# Fitting a helical minibinder to a fungal CoA-binding domain

A tyrosine on one of the target's helices lies beside a set of loops rich in glycine and proline. The target is a CoA-binding domain-containing protein from Spizellomyces, and the binder is a 74-residue minibinder with three helices. All structures and binding outcomes here are computed predictions, not measurements.

Target sequence: MDTHLRNLHRFTKPLFKSLPIIAPRLNSTFGYLPDIGTMGAAQNQIEFFKAGKFAVVGASADRSKYGNKVFRWYLDHNLSVVPINPKSPTIESHQTHASLSALPSPSEYAVSILTPPKVTSSVIAEAASLGIKNVWMQPGSDSPEVVALARQNGMNVIAGGPCILVSGEEAMKAAAKL

Starting binder: MNVEGMNEYERKMYEIFQILIEILKKRKGEKARYYYKQALNMYYAFMFFVENGYEEGIKEMAQELKELIEEILQ

Binder helices 1 and 3 lie along the target's N-terminal helical stretch, while helix 2 crosses that tyrosine, Tyr66, and the loops nearby. Each mutant is built on and compared with the reference, the best design so far.

## 1. R27N, Y44E, E67H

Binder loop residue Arg27 forms a salt bridge with target Asp2, and Tyr44 in helix 2 rests on target Tyr66, Cys163, Leu165 and Val166. Glu67 has no steady contact. With these replacements, the target is predicted to find the binder a looser partner. No reliable pose emerges. Losing a charge pair and putting a carboxylate against a nonpolar patch are both plausible causes.

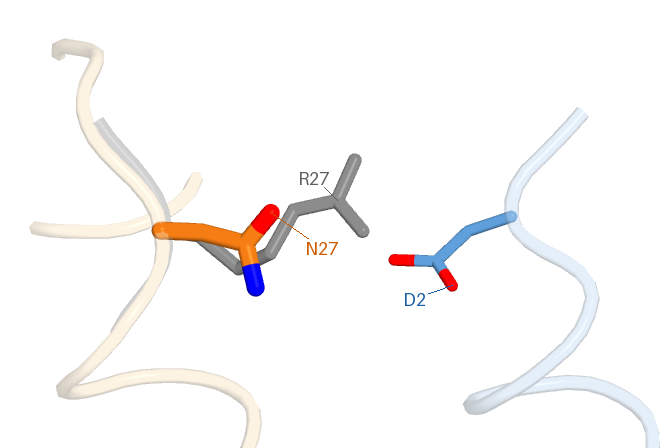
R27N laid onto the reference pose near target Asp2, with the old side chain gray, the new one orange and target residues blue. Only one of the repeated predictions is pictured each time, with dashes for its possible hydrogen bonds; the description keeps to bonds found in a majority of the models.

## 2. I23F, F48W

Ile23 in helix 1 touches target His4, Leu5 and Leu8, while Phe48 in helix 2 meets target Leu114, Thr115 and Gly140. The mutant is probably a worse binder, by prediction. Its placement is uncertain, but both side chains grow, so crowding at either site is possible.

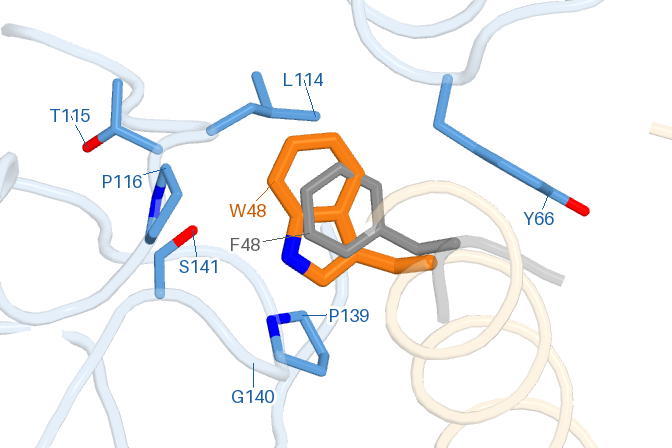
F48W among target Tyr66, Leu114, Thr115 and Gly140.

## 3. E51W, E64D

Glu51 in helix 2 leans on target Lys65 and hydrogen-bonds to the backbone of target Tyr66. Glu64 in helix 3 touches target Phe30. Predicted binding suffers, and the complex cannot be modelled with confidence. Tryptophan cannot accept a hydrogen bond as glutamate does, though the shorter acid at 64 may also contribute.

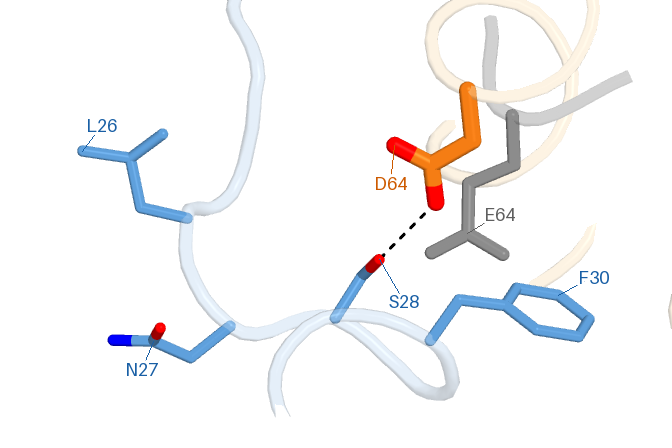
E64D near target Ser28 and Phe30.

## 4. V3T, Y9F, F48L

Binder Val3 has no regular partner, Tyr9 in helix 1 grazes target Leu15 and Leu19, and Phe48 lies against target Leu114, Thr115 and Gly140. Per the model, these replacements probably leave recognition about the same, and the reference stays. The pose shifts: Phe9 settles onto both leucines, Leu48 keeps only Gly140, and Thr3 remains uninvolved. Gains and losses may cancel.

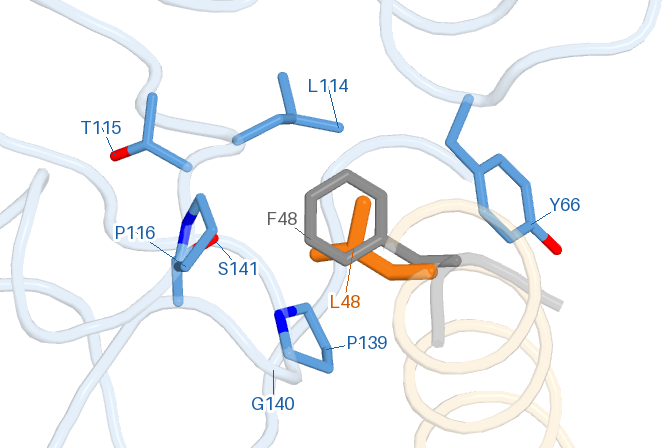
F48L beside target Leu114, Thr115 and Gly140.

## 5. Y35N, Y44D

Both positions lie in helix 2, where Tyr35 makes no steady contact and Tyr44 covers target Tyr66, Cys163, Leu165 and Val166. After these replacements, the complex is expected to form less readily, and no dependable pose is found. Both acids at 44 have now accompanied a loss, suggesting that this patch poorly compensates a charge stripped of water.

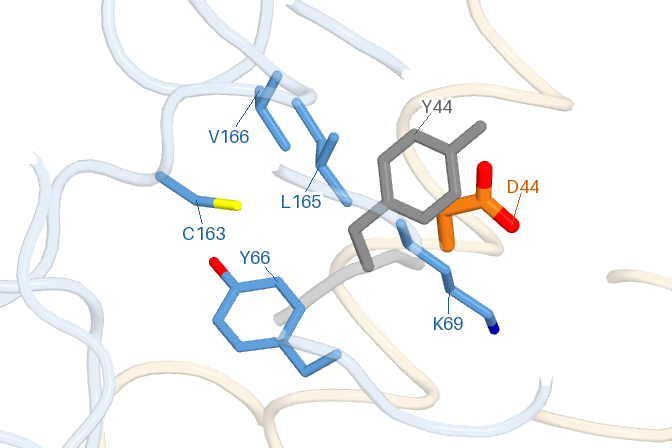
Y44D facing target Tyr66, Cys163, Leu165 and Val166.

## 6. R33N, E51M, E67D

Arg33 in helix 2 pairs with target Glu170, Glu51 engages target Lys65 and the Tyr66 backbone, and Glu67 is free of lasting contacts. The predicted effect on binding, judged against the reference, is a reduction. The geometry is unresolved, but giving up the salt bridge, the hydrogen bond or both could explain it.

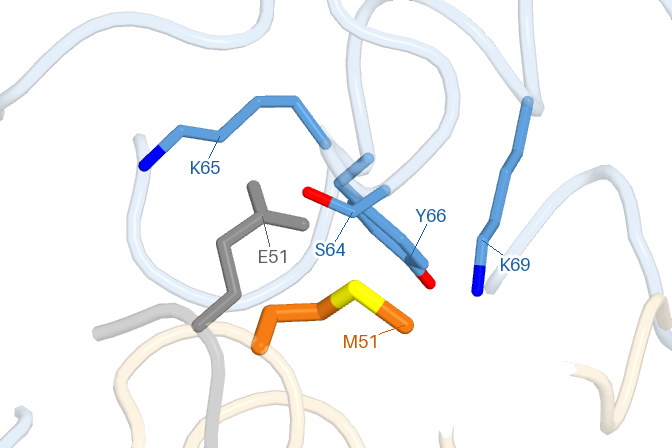
E51M near target Lys65 and Tyr66.

## 7. F48L, F49Y

These neighboring helix 2 phenylalanines both touch target Gly140, and Phe48 also reaches target Leu114 and Thr115. The target is predicted to find this mutant a far tighter partner, and it becomes the reference.

In a shifted pose, Leu48 nestles among target Tyr66, Leu114, Gly140 and Ser141. Tyr49 keeps Gly140 and hydrogen-bonds to target Thr29. Binder Tyr9 and Lys12 gain hydrogen bonds to the target's Pro20 backbone and Ser18, respectively. F48L also appeared in the neutral mutant 4, so the gain may depend on the new hydroxyl at 49 or on retaining the one at 9.

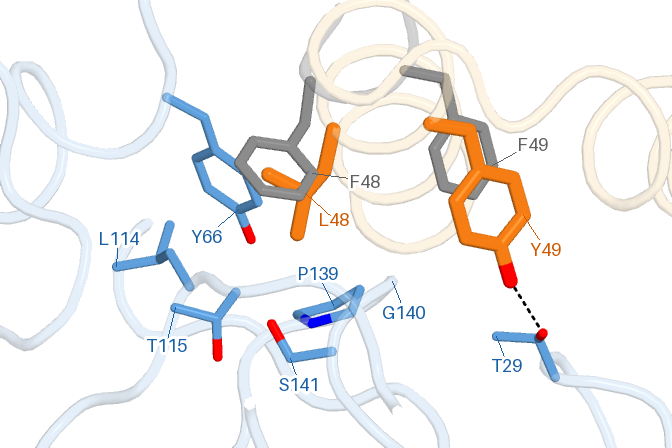
F48L and F49Y with target Thr29, Tyr66, Leu114, Gly140 and Ser141.

## 8. A45G, E60M

Ala45 in helix 2 sits on target Pro139. Glu60 in helix 3 now touches target Ile22 and forms a salt bridge with target Arg25. The model marks this as probably a better binder, and both replacements carry forward.

The pose moves again, Gly45 only brushes target Pro139 and Gly140, and Met60 has no steady partner. The hydrogen bonds from binder Tyr9 and Lys12 disappear. The contacts do not explain the gain, although removing a methyl group might let helix 2 seat more comfortably.

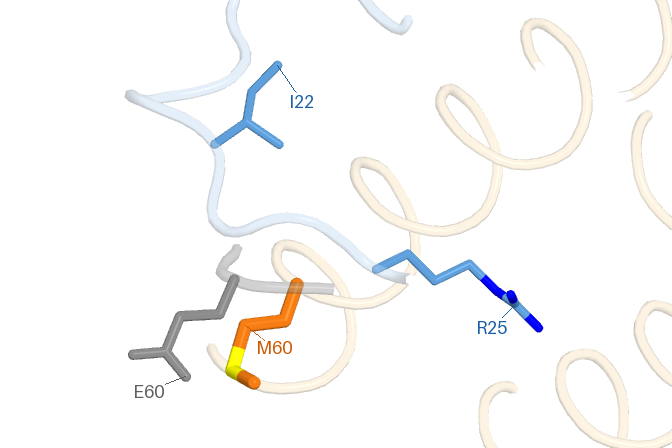
E60M near target Ile22 and Arg25.

## 9. Y44H, G53D, I72V

Binder Tyr44 still covers target Tyr66, Cys163, Leu165 and Val166. Loop residue Gly53 has no regular contact, and Ile72 in helix 3 skims target Leu5. Predicted binding improves, making this the new reference.

His44 keeps the patch except for Val166, Val72 meets target Leu8, and Asp53 finds no partner. A shift in pose restores the hydrogen bonds of binder Tyr9 and Lys12. Smaller side chains may ease the fit, but no single replacement can be credited.

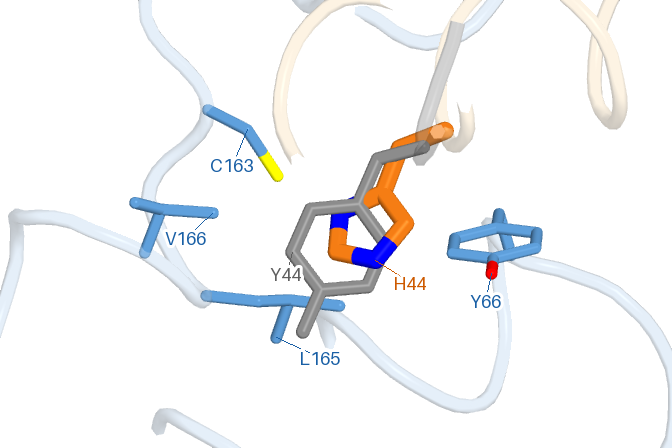
Y44H against target Tyr66, Cys163, Leu165 and Val166.

## 10. L48F, K59E, K66E

Binder Leu48 touches target Leu114 and Gly140. In helix 3, Lys59 rests on target Ile22, with a hydrogen bond between their backbones, and Lys66 lies on target Phe16. Per the model, the replacements probably impair recognition.

Phe48 touches more of the target, and both glutamates keep their packing partners, but the hydrogen bonds from binder residues 9, 12 and 59 go. The larger ring may disturb the fit, or the charge reversals may be responsible.

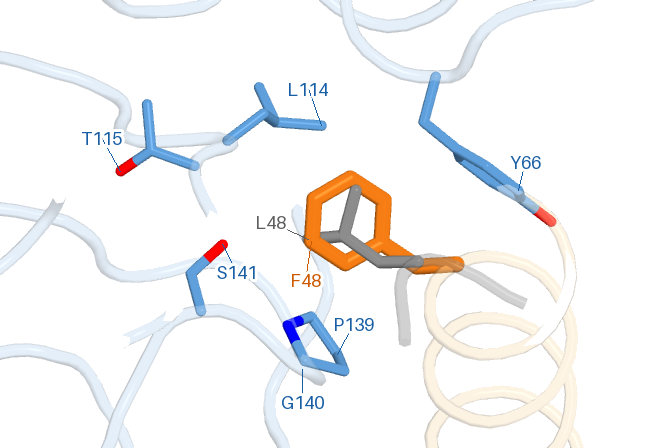
L48F among target Tyr66, Leu114, Thr115, Gly140 and Ser141.

## 11. L48A, E71N, L73F

Leu48 sits against target Leu114 and Gly140. Near the end of helix 3, Glu71 has no steady contact and Leu73 meets target Leu5, Leu8 and His9. This complex is expected to form far less readily.

The binder shifts, with Ala48 scarcely reaching target Pro139 and Gly140, Phe73 losing Leu8, and Asn71 grazing target Thr29. Alanine probably underfills the space at 48, though poorer packing at 73 could add to the cost.

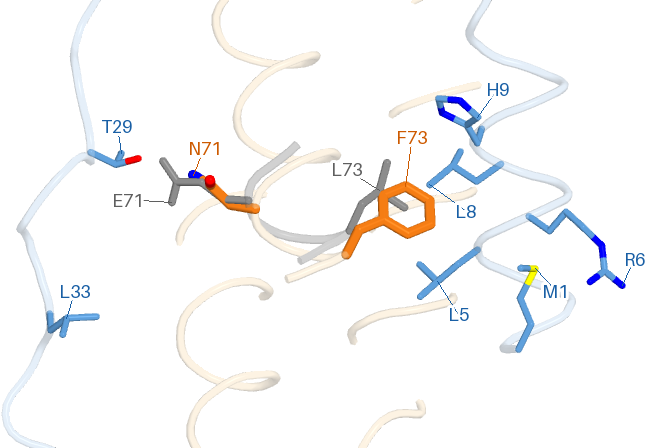
L73F and E71N with target Leu5, Leu8, His9 and Thr29.

## 12. G45A, E71Q

Binder Gly45 lightly touches target Phe30, Pro139 and Gly140, while Glu71 has no lasting partner. The computed effect on binding is a large reduction.

Gln71 remains uninvolved. Ala45 presses on Pro139, and binder Asn41, Leu48 and Tyr54 lose target Val166, Leu114 and Pro117, respectively. The methyl group seems to prop helix 2 away from the surface, although it is not tested alone.

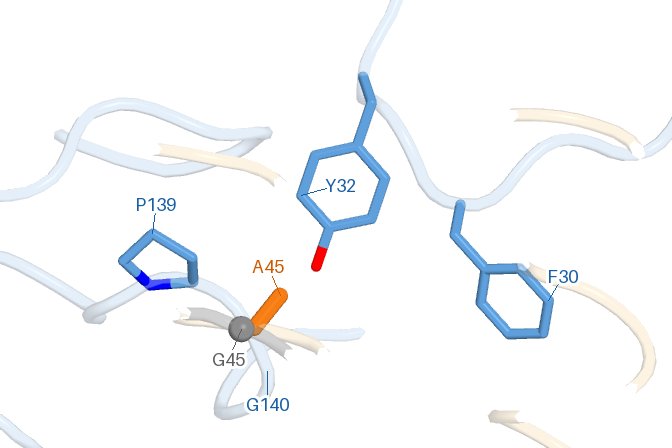
G45A beside target Phe30, Pro139 and Gly140.

## 13. I19T, A62Y, L65V

Ile19 in helix 1 contacts target Leu8, Phe11 and Thr12. In helix 3, Ala62 touches target Ile21 and Leu65 touches target Phe16. The target is predicted to find this an essentially unchanged partner, so the reference stands.

Thr19 and Val65 lose steady contact, while Tyr62 reaches target Phe16 and Leu19. The added ring may make up for the packing that the smaller residues surrender.

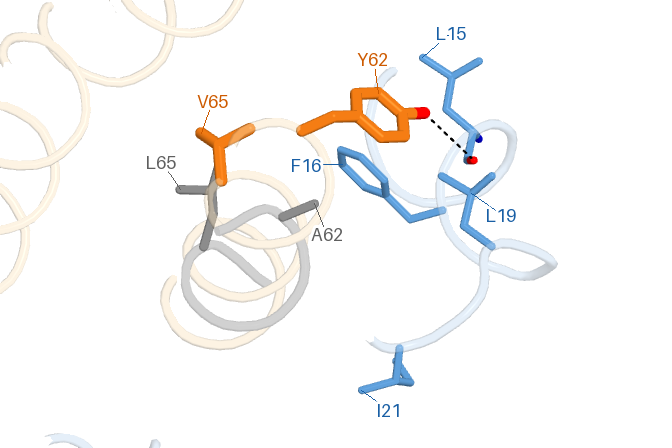
A62Y and L65V near target Phe16, Leu19 and Ile21.

## 14. Y34L, E51P

In helix 2, Tyr34 rests on target Ile36, and Glu51 holds target Lys65 and the Tyr66 backbone. The prediction is probably a much worse binder, with no trustworthy pose. Proline removes the carboxylate and tends to disrupt helices, making it the likelier cause, though the lost ring at 34 may matter too.

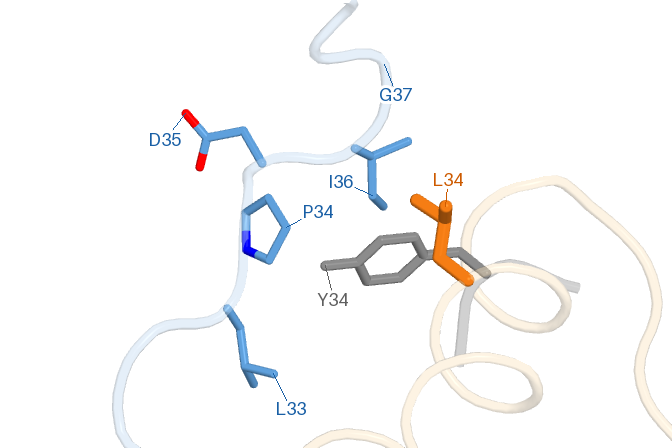
Y34L laid onto the reference pose near target Pro34 and Ile36.

## 15. G45A, E64Y

Binder Gly45 skirts target Phe30, Pro139 and Gly140. Glu64 lies on target Phe30 and hydrogen-bonds to target Ser28. Predicted binding suffers badly.

Ala45 again meets Pro139, while Tyr64 trades its partners for target Leu26, Gly31 and Tyr32. Binder Tyr9 and Lys12 lose their hydrogen bonds. A second large loss involving G45A strengthens the inference that this pose has little room at 45.

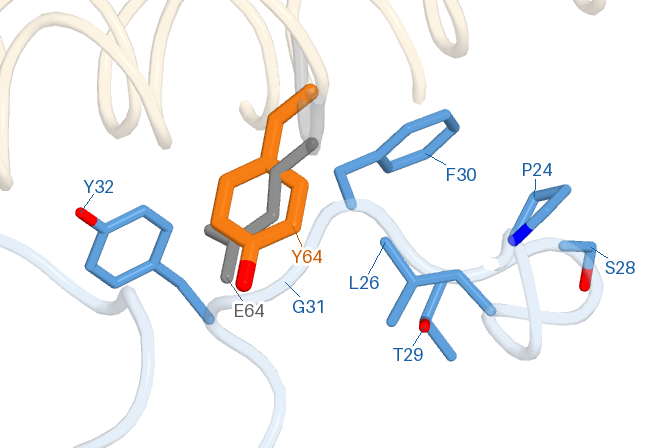
E64Y near target Leu26, Ser28, Phe30, Gly31 and Tyr32.

## 16. R27Y, H44F

Binder Arg27 pairs with target Asp2 and touches target Leu5, while His44 sits on target Tyr66, Cys163 and Leu165. Per the model, these replacements probably weaken recognition.

Tyr27 hydrogen-bonds to Asp2 and adds target His4, and Phe44 regains target Val166. The broader packing brings no benefit, perhaps because a neutral hydrogen bond cannot match the salt bridge, or because histidine's smaller, polar ring fits better.

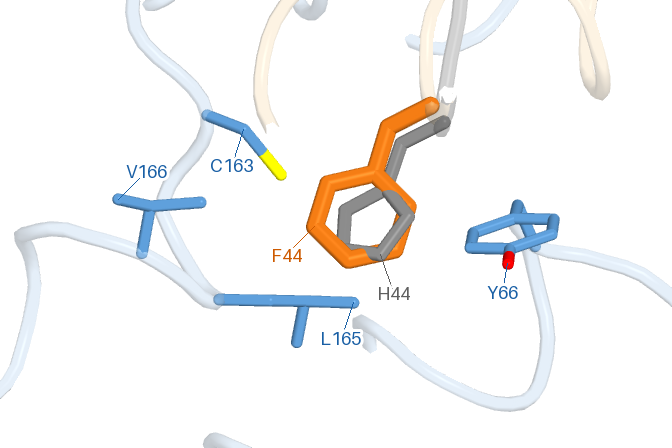
H44F facing target Tyr66, Cys163, Leu165 and Val166.

## 17. N41Y, N52Y, M60W

In helix 2, Asn41 touches target Gly161, Pro162 and Val166 and hydrogen-bonds to the target's Cys163 backbone, while Asn52 meets target Pro116. Binder Met60 now lies on target Ile22 and Arg25. The complex is expected to form less readily.

The binder takes a different pose. Tyr41 keeps its neighbors without the hydrogen bond, Tyr52 hydrogen-bonds to the backbone of target Leu114 and Thr115, and Trp60 moves to target Pro14. The added bulk probably cannot fit the earlier arrangement.

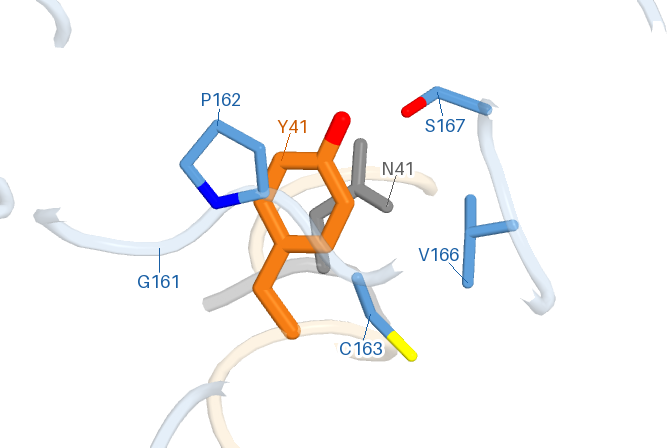
N41Y beside target Gly161, Pro162, Cys163 and Val166.

## What this target wants

The best design is mutant 9, carrying Y44H, A45G, F48L, F49Y, G53D, E60M and I72V. It is predicted to bind far better than the start, with a confidently modelled interface.

Final binder: MNVEGMNEYERKMYEIFQILIEILKKRKGEKARYYYKQALNMYHGFMLYVENDYEEGIKMMAQELKELIEEVLQ

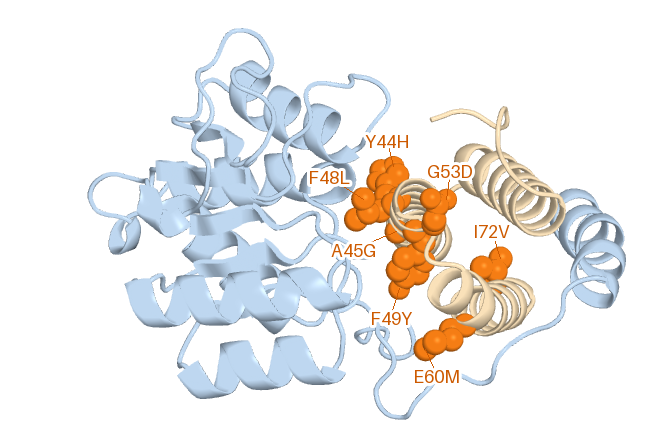
The final complex, with the target pale blue, the binder pale orange and side chains that differ from the start as orange spheres.

The predictions favor a close-fitting helix 2, though every position was changed in combination with others. They prefer a compact histidine at binder position 44 against target Tyr66, Cys163 and Leu165, glycine at 45 opposite target Pro139, and a mid-sized leucine at 48 by target Leu114 and Gly140. Tyrosine at 49 accompanies the largest gain, although its hydrogen bond to target Thr29 does not persist.

They also favor keeping the binder's polar anchors: Arg27 to target Asp2, Asn41 to the Cys163 backbone, Glu51 to the Tyr66 backbone and Glu64 to Ser28. On helices 1 and 3, aliphatic residues such as Ile16, Ile23, Ile69 and Leu73 cover the target's nonpolar face from Leu5 to Phe16, with some room to trade bulk among positions 19, 62 and 65.

The predictions argue against acids at 44, even a methyl group at 45, alanine or large rings at 48, and proline at 51. Extra aromatic bulk often adds contacts here without improving predicted binding.